A binder for this site on a bacterial carbonic anhydrase faces a mixed chemical problem. Charged, polar and hydrophobic side chains lie close together across several helices and loops, and any polar group that the binder covers needs a partner to replace the water it loses.

Target sequence: MSKVPGIDRLLANNKAWAEETERTKPGFFSHLAEQQSPGYLWIGCADSRVPANEIVGLEPGEVFVHRNVANQVHHADMNCLSVLQYAIDVLKVEHIIVCGHYGCGGVRAALQDARLGVTEYWIRPVRDICECHRHELDMLPSEPARVDRLCELNVMQQVRNLCRSPVIQDAWQRGQQLEIHSWVYGLTDGLVRTLGPVVAGLKSLDEFGASYLMRGAAF

Starting minibinder: PITTTDIDDLIRLADEAIERGDAERGFLVFRALQKRLDSTIDERDRLRIDHAMNRVDVFEVAVAAQ

A model of the two together, with the target as the first chain:
């Protein structure tokens, strides 16, 4: 017995939605088709429970969205990098949000060293984070607590990867207004929590990064 | 400064910085890897560079957090 609606129901839902939207907001679709000028880029998890627009109360066209398993920003990932470059250089967004979520299945899989085929390779950086923070994670009283903390550490690392990317550094160097935000979403209460400071430029990155990366810097 | 552009050399230098706990060296190697990535088209090599960059940076963040 199938647990999901047949695909034709989704097509009917779409038609009803489009008709109601046009009725209550005449010209909505024609205006949307003329331009896209979002102020935000959202980088989040592909988890079906974490829809960007609904969480932040934004309409179609107001947020540019990239999603992948465990909200990763890999240094060589052309998919994410092309979204990032387009958002910054063409759309000129003013905010980039990396939003993870508690209880993330990809993060849990990394913590448990689960075998997942290609996804296993995709989340390898989360395993690296886990290994490097093992002492802190092992002090936590339960696996759910360890997963949730690893979700937070993962968001912070992905923000660092963004901030150190040439695309973002070049934008700041030319004076473009761009802020990077570290968020984590709670599945159990629907609330976003901010992690760490907002990174707004080369100086704020240098101060934060230098504190962590350049311990014992040359004198 | 890091003067080599050879991927195998850069990866070895990253591993050495991690083994020694040398955050300053790790930062320099990370920058050299990032620059090398900009001129790397081969997908296998790009993944090798990506992995090394992540490891050296994650290690340095973990050390700073302690």
């Amino acid at each position: 017995m199938s647990k999901v609606p047949g695909i034709d129901r989704l097509l009917a839902n779409n038609k009803a939605w489009a008709e109601e939207t046009e009725r209550t907001k005449p010209g909505f679709f024609s205006h949307l088709a003329e331009q896209q000028s979002p102020g935000y880029l959202w980088i989040g998890c592909a988890d079906s429970r974490v829809p960007a627009n609904e969480i932040v109360g934004l309409e179609p066209g107001e947020v540019f969205v990239h999603r992948n398993v465990a909200n990763q920003v890999h240094h060589a990932d052309m998919n994410c990098l092309s979204v990032l470059q387009y958002a910054i250089d063409v759309l000129k967004v003013e905010h980039i949000i990396v939003c993870g979520h508690y209880g993330c299945g990809g993060v849990r899989a990394a913590l448990q060293d689960a075998r997942l085929g290609v996804t296993e390779y995709w989340i390898r950086p989360v395993r690296d984070i886990c290994e490097c923070h093992r002492h802190e994670l092992d002090m936590l009283p339960s696996e759910p607590a360890r997963v949730d903390r690893l979700c937070e550490l993962n968001v912070m690392q992905q923000v660092r990867n963004l901030c150190r990317s040439p695309v973002i550094q070049d934008a700041w160097q030319r004076g473009q207004q761009l802020e990077i935000h570290s968020w984590v979403y709670g599945l159990t209460d629907g609330l976003v929590r901010t992690l760490g400071p907002v990174v707004a430029g080369l100086k704020s990155l240098d101060e934060f990064g230098a504190s962590y990366l350049m311990r014992g810097a040359a004198f | 400064p890091i003067t080599t552009t050879d991927i195998d050399d850069l990866i070895r230098l990253a591993d050495e910085a991690i083994e020694r706990g040398d955050a300053e060296r790790g930062f320099l190697v990370f920058r050299a890897l990032q620059k090398r990535l900009d001129s790397t088209i081969d997908e296998r090599d790009r993944l090798r560079i990506d992995h090394a960059m992540n490891r050296v940076d994650v290690f340095e963040v973990a050390v700073a957090a302690q």

Structures and outcomes here are computed rather than measured, with each change in binding reflecting how a predictive model rates that variant's interface. Each round makes one or more swaps in the parent, the best design so far. The binder has 66 residues, and every target residue mentioned has a higher number.

### Round 1: Q34L

The predicted effect of Q34L is neutral, so the parent stays. On binder helix 2, Gln34 hydrogen-bonds to the backbone of target Arg164 and rests against Pro166. Leucine keeps only the proline contact, suggesting that the hydrogen bond is dispensable or that hydrophobic packing compensates.

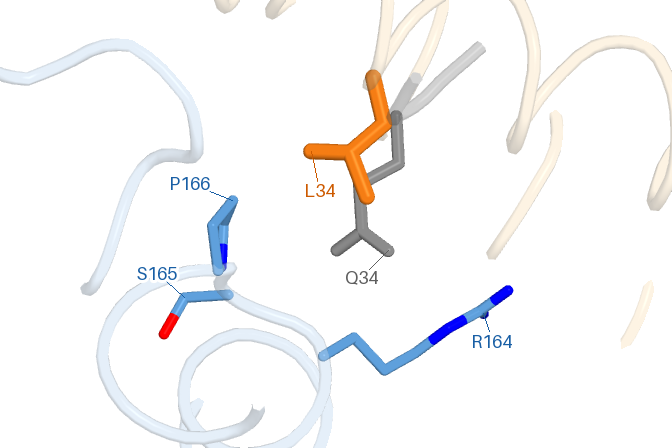
Q34L near target Arg164 and Pro166, with the old side chain gray, the new one orange and target residues blue. Throughout, dashed lines are the polar contacts of just the one model drawn; only those that persist from model to model count as bonds in the text.

### Round 2: R46K + D57R

R46K + D57R has a strongly negative predicted effect and is dropped. On binder helix 3, Arg46 contacts target Ala76 and Met78, while Asp57 forms salt bridges with Arg160 and Arg164 and a hydrogen bond with Gln157. The variant cannot be placed reliably. Repulsion between arginines is a plausible cause, but the swaps are not tested separately.

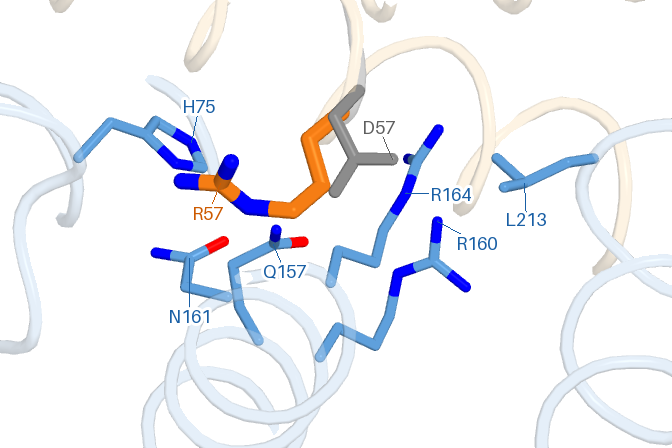
D57R overlaid on the parent's pose, near target Gln157, Arg160 and Arg164.

### Round 3: D50G

With D50G, the prediction is essentially unchanged, and the parent remains. Asp50 on binder helix 3 lies against target His75 and Ala76, hydrogen-bonding to the latter's backbone. Glycine only grazes this loop, and the binder shifts position. The contacts do not explain why this costs so little.

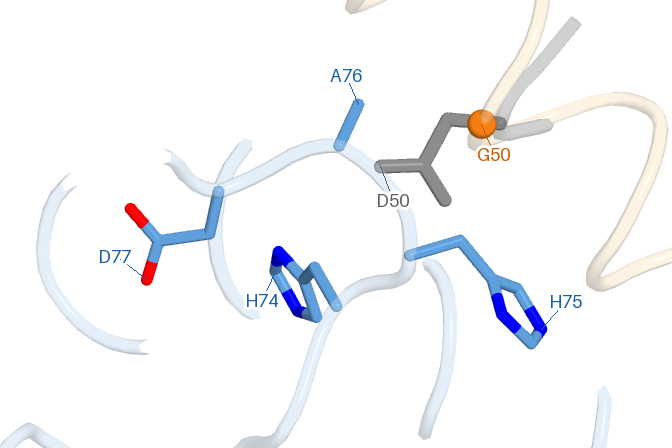
D50G beside target His75 and Ala76.

### Round 4: H51R

The predicted effect of H51R is positive, making this variant the parent. His51 on binder helix 3 leans on target Arg124. Arginine instead meets Pro125 and hydrogen-bonds to the backbone of Tyr121, so its longer reach and hydrogen-bond donors may account for the gain.

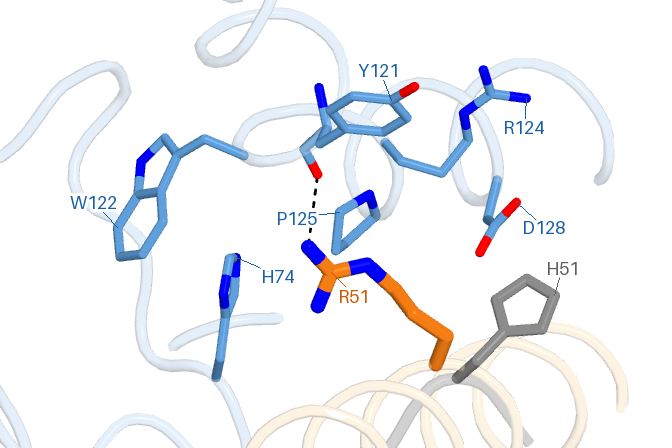
H51R near target Tyr121, Arg124 and Pro125.

### Round 5: F59A

F59A is neutral in the prediction and is not kept. Phenylalanine and alanine at this helix 3 position both just brush target Cys132, so the ring appears to add little to the interface.

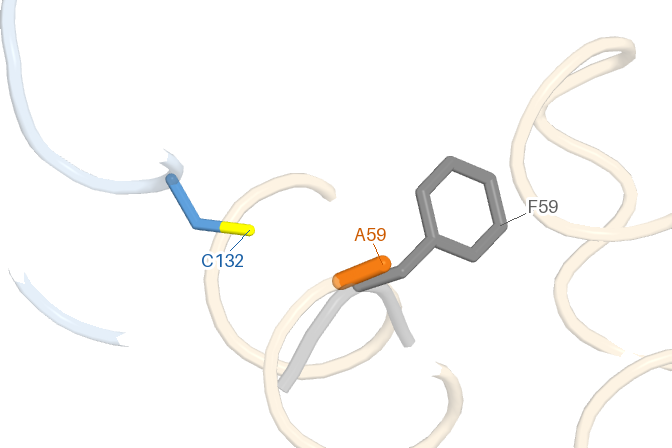
F59A beside target Cys132.

### Round 6: D57H

For D57H, the predicted effect is strongly negative, and the parent stays. The binder's Asp57 pairs with target Arg160 and Arg164, whereas the histidine variant has no dependable pose. A bulkier, mostly uncharged ring presumably cannot replace a carboxylate between these positive charges.

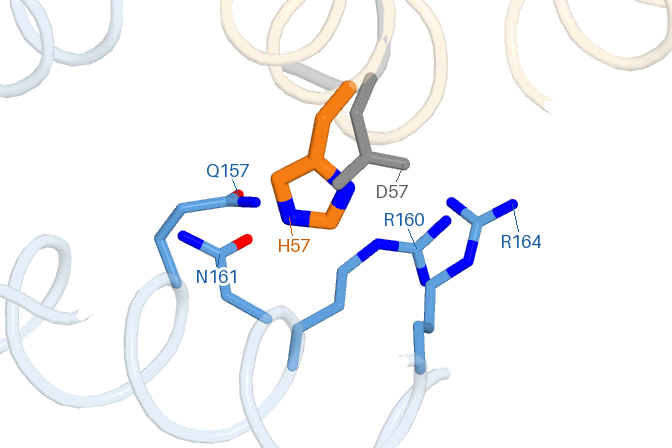
D57H overlaid on the parent's pose, near target Arg160 and Arg164.

### Round 7: F30E + R51K

Together, F30E + R51K give a large negative predicted effect, and neither is kept. Phe30 on binder helix 2 sits against target His75 and Arg164, while the binder's Arg51 reaches Tyr121 and Pro125. The variant's placement is uncertain. Lost aromatic packing, lysine's shorter reach, or both could be responsible.

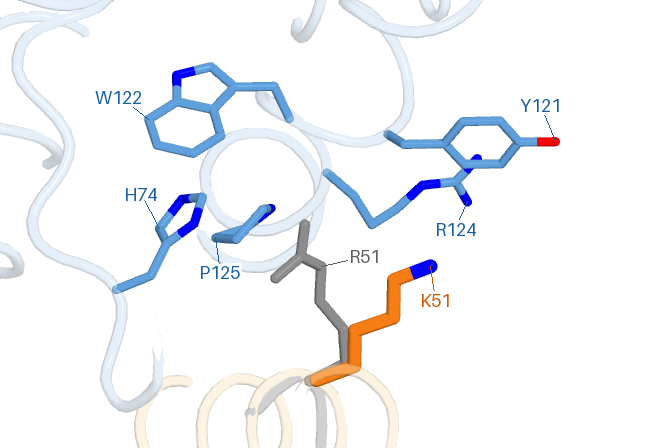
R51K overlaid on the parent's pose, near target Tyr121 and Pro125.

### Round 8: L37G + A62S

The predicted effect of L37G + A62S is sharply negative, leaving the parent in place. Leu37 on binder helix 2 touches target Ala76, and Ala62 on helix 3 touches Cys132. No convincing pose emerges for the variant. Glycine removes packing and can loosen a helix, while serine adds polarity, so either might contribute.

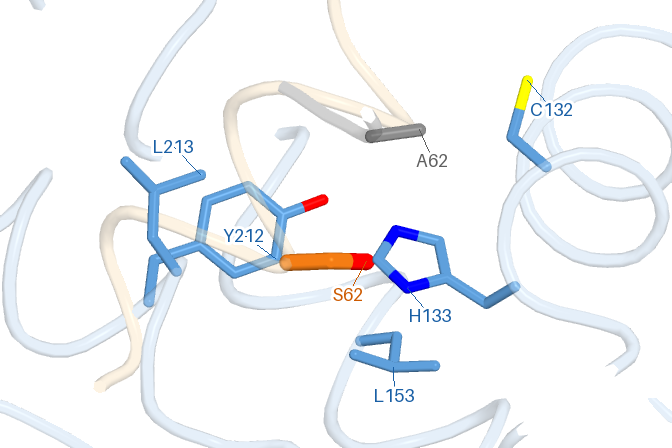
A62S overlaid on the parent's pose, near target Cys132 and His133.

### Round 9: L37F

L37F carries a strongly negative predicted effect and is discarded. The binder's leucine fits against target Ala76, but with phenylalanine the complex cannot be modelled confidently. Both are hydrophobic, which points to size or shape as the difficulty.

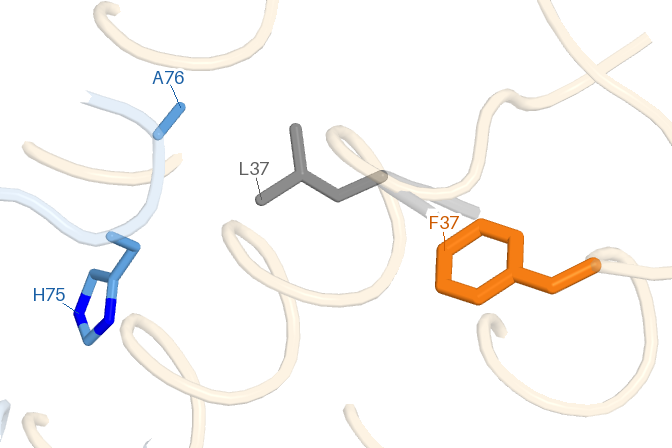
L37F overlaid on the parent's pose, beside target His75 and Ala76.

### Round 10: D50E + R51A

For D50E + R51A, the predicted effect is large and negative, so the parent stands. Its Asp50 hydrogen-bonds to the backbones of target His75 and Ala76, and its Arg51 to that of Tyr121. The variant lacks a trustworthy pose. Lengthening the acid and truncating the arginine may disturb both patches, though their shares are unknown.

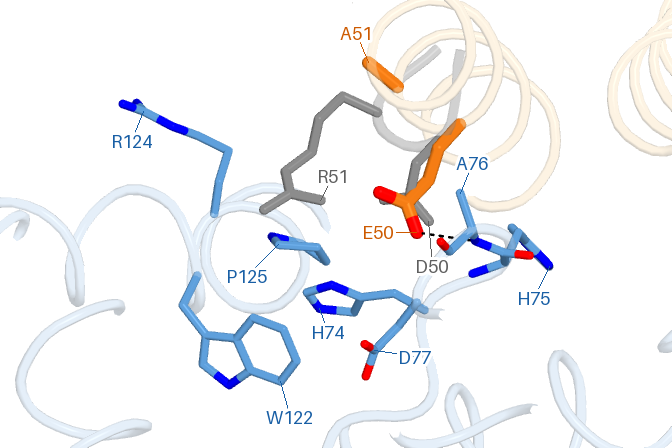
D50E + R51A near target His75, Ala76, Arg124 and Pro125.

### Round 11: V58A

V58A has a strongly negative predicted effect, and valine stays. On binder helix 3, Val58 nestles among target Ile129, Cys132 and Gln157. Alanine reaches only Cys132, probably leaving this space underfilled.

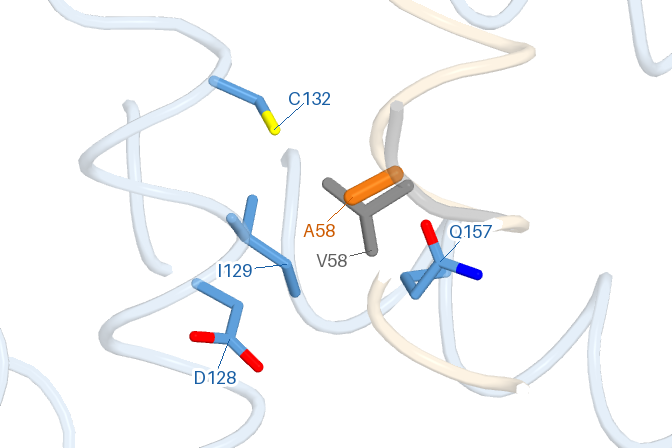
V58A near target Ile129, Cys132 and Gln157.

### Round 12: L37W

The predicted effect of L37W is strongly negative, and the swap is dropped. Where the binder's leucine contacts target Ala76, tryptophan yields no reliable arrangement. Large rings seem to fit poorly here, and the glycine variant, though confounded by its second swap, gives no support for going smaller.

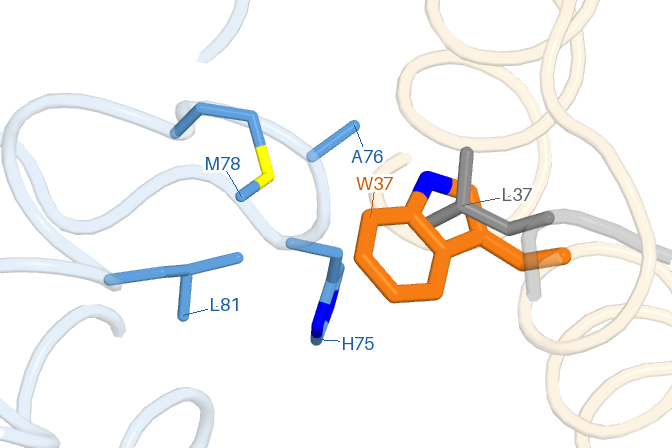
L37W near target His75, Ala76 and Met78.

### Round 13: F27E

F27E brings a positive predicted effect and joins H51R in the parent. Phe27 on binder helix 2 hardly reaches target Arg164, whereas glutamate forms a salt bridge with it, a likely source of the gain. Elsewhere, the binder's Ala65 picks up target Leu213, while its Glu60 loses a salt bridge to Arg160.

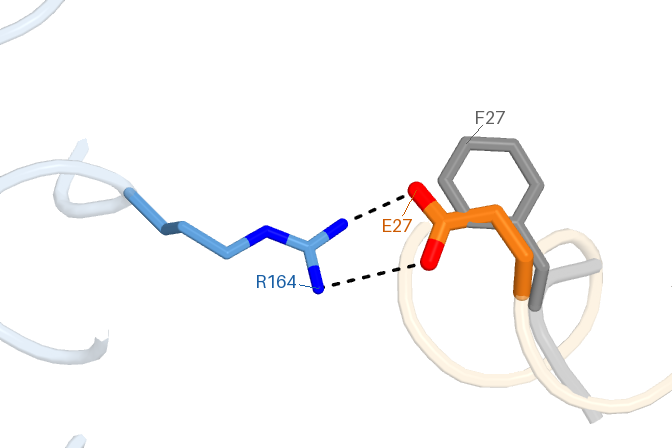
F27E beside target Arg164.

### Round 14: A64V

A64V makes no appreciable predicted difference and is not carried forward. Near the end of binder helix 3, either side chain rests on target Leu213, and the extra bulk finds no new partner.

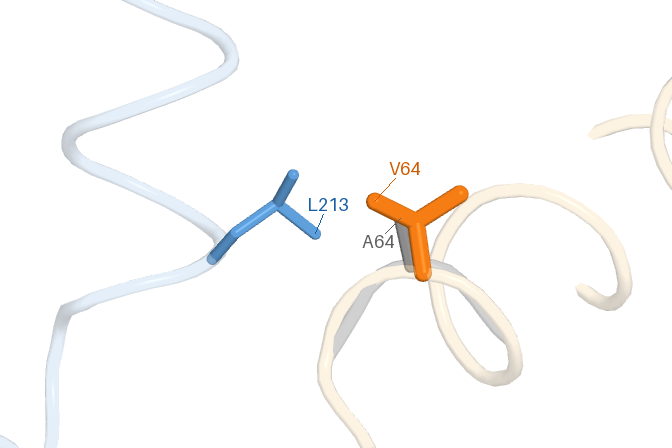
A64V beside target Leu213.

### Round 15: D38Q + V61F

The predicted effect of D38Q + V61F is positive, and both swaps enter the parent. Position 38 on binder helix 2 only skims target Pro166, before and after. On helix 3, Val61 contacts target Arg160, Tyr212 and Leu213. Phenylalanine gives up Leu213 but adds Met156, Gln157, Phe208 and Gly209.

This broader packing is a plausible explanation, although neither swap is tested alone. Other contacts also change: the binder's Arg51 trades its Tyr121 hydrogen bond for a salt bridge with target Asp128 and lies against the like-charged Arg124, while binder Leu37 and Asp50 stop packing against His75.

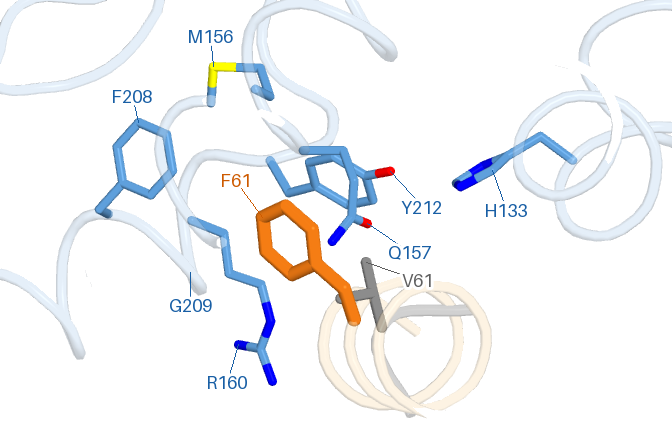
V61F among target Met156, Arg160, Phe208 and Tyr212.

### Round 16: V58L

With V58L, the predicted effect is negative, so the parent is retained. Leucine keeps valine's contacts with target Asp128, Ile129 and Cys132 but loses Gln157. The binder's Phe61 also parts from Met156 and Gln157, and its Asn54 from Pro125. Alanine seems too small here, and leucine large enough to disrupt its neighbours.

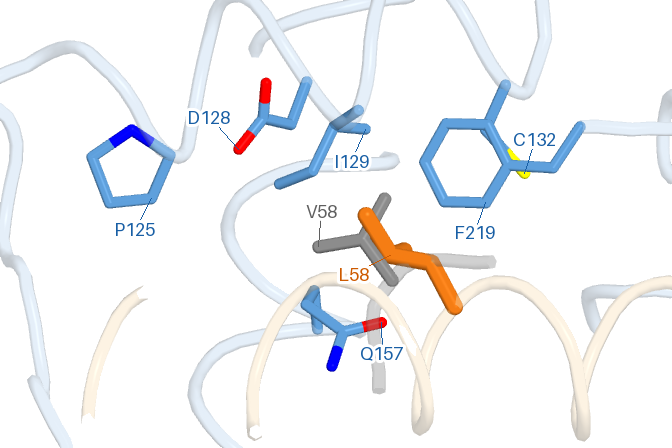
V58L near target Asp128, Ile129, Cys132 and Gln157.

### Round 17: V56I + F61R

V56I + F61R has a negative predicted effect and is set aside. Position 56 on binder helix 3 makes no consistent target contact with either side chain. Arg61 touches target Arg160 and hydrogen-bonds to the Gly209 backbone, but loses most of the ring's packing. The binder's Arg51 also returns from Asp128 to Tyr121. Lost packing and repulsion from Arg160 could explain the result, though a contribution from V56I cannot be excluded.

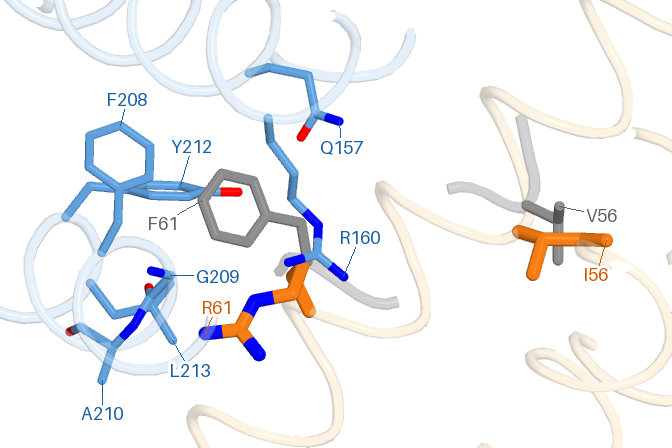
V56I + F61R with target Arg160, Phe208, Gly209 and Tyr212.

### Round 18: D57Q

For D57Q, the predicted effect is strongly negative, and the parent stays. Glutamine hydrogen-bonds to target Asn161 and Arg164 but loses aspartate's salt bridges and its bond to Gln157. The binder's Arg51 again moves from Asp128 to Tyr121. Together with the histidine and arginine variants, this suggests that position 57 needs negative charge.

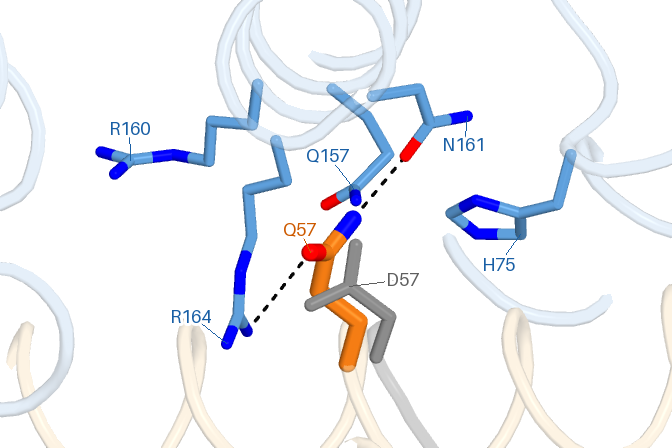
D57Q near target Gln157, Arg160, Asn161 and Arg164.

### What the predictions favor

The best design is the parent from round 15, carrying F27E + D38Q + H51R + V61F. Its predicted binding is far better than the start's, and its interface is modelled with confidence.

Final sequence: PITTTDIDDLIRLADEAIERGDAERGELVFRALQKRLQSTIDERDRLRIDRAMNRVDVFEFAVAAQ

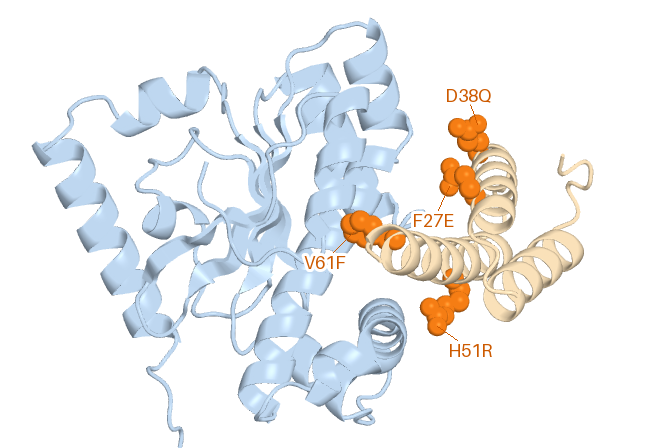
The final complex, with the target pale blue, the binder pale orange and side chains that differ from the start as orange spheres.

The predictions favor acidic binder residues facing target Arg160 and Arg164. Asp57 has the strongest support, Glu27 helps, and Glu60 bridges to both arginines in the final model. Binder position 51 does better with arginine than histidine, perhaps because it can reach either target Asp128 or the Tyr121 backbone.

Around these charges, the models prefer closely fitted hydrophobic side chains: binder Val58 against target Ile129 and Cys132, and Leu37 against Ala76. Aromatic rings at binder positions 61 and 30 also appear useful, though that evidence comes from paired swaps. Positions 34, 50, 59 and 64 tolerate the single swaps tried.

The predictions argue against uncharged or positive residues at binder position 57, large rings at 37, and either shrinking or enlarging Val58. Less certainly, they also disfavor replacing Phe30 or Phe61 with a charged side chain.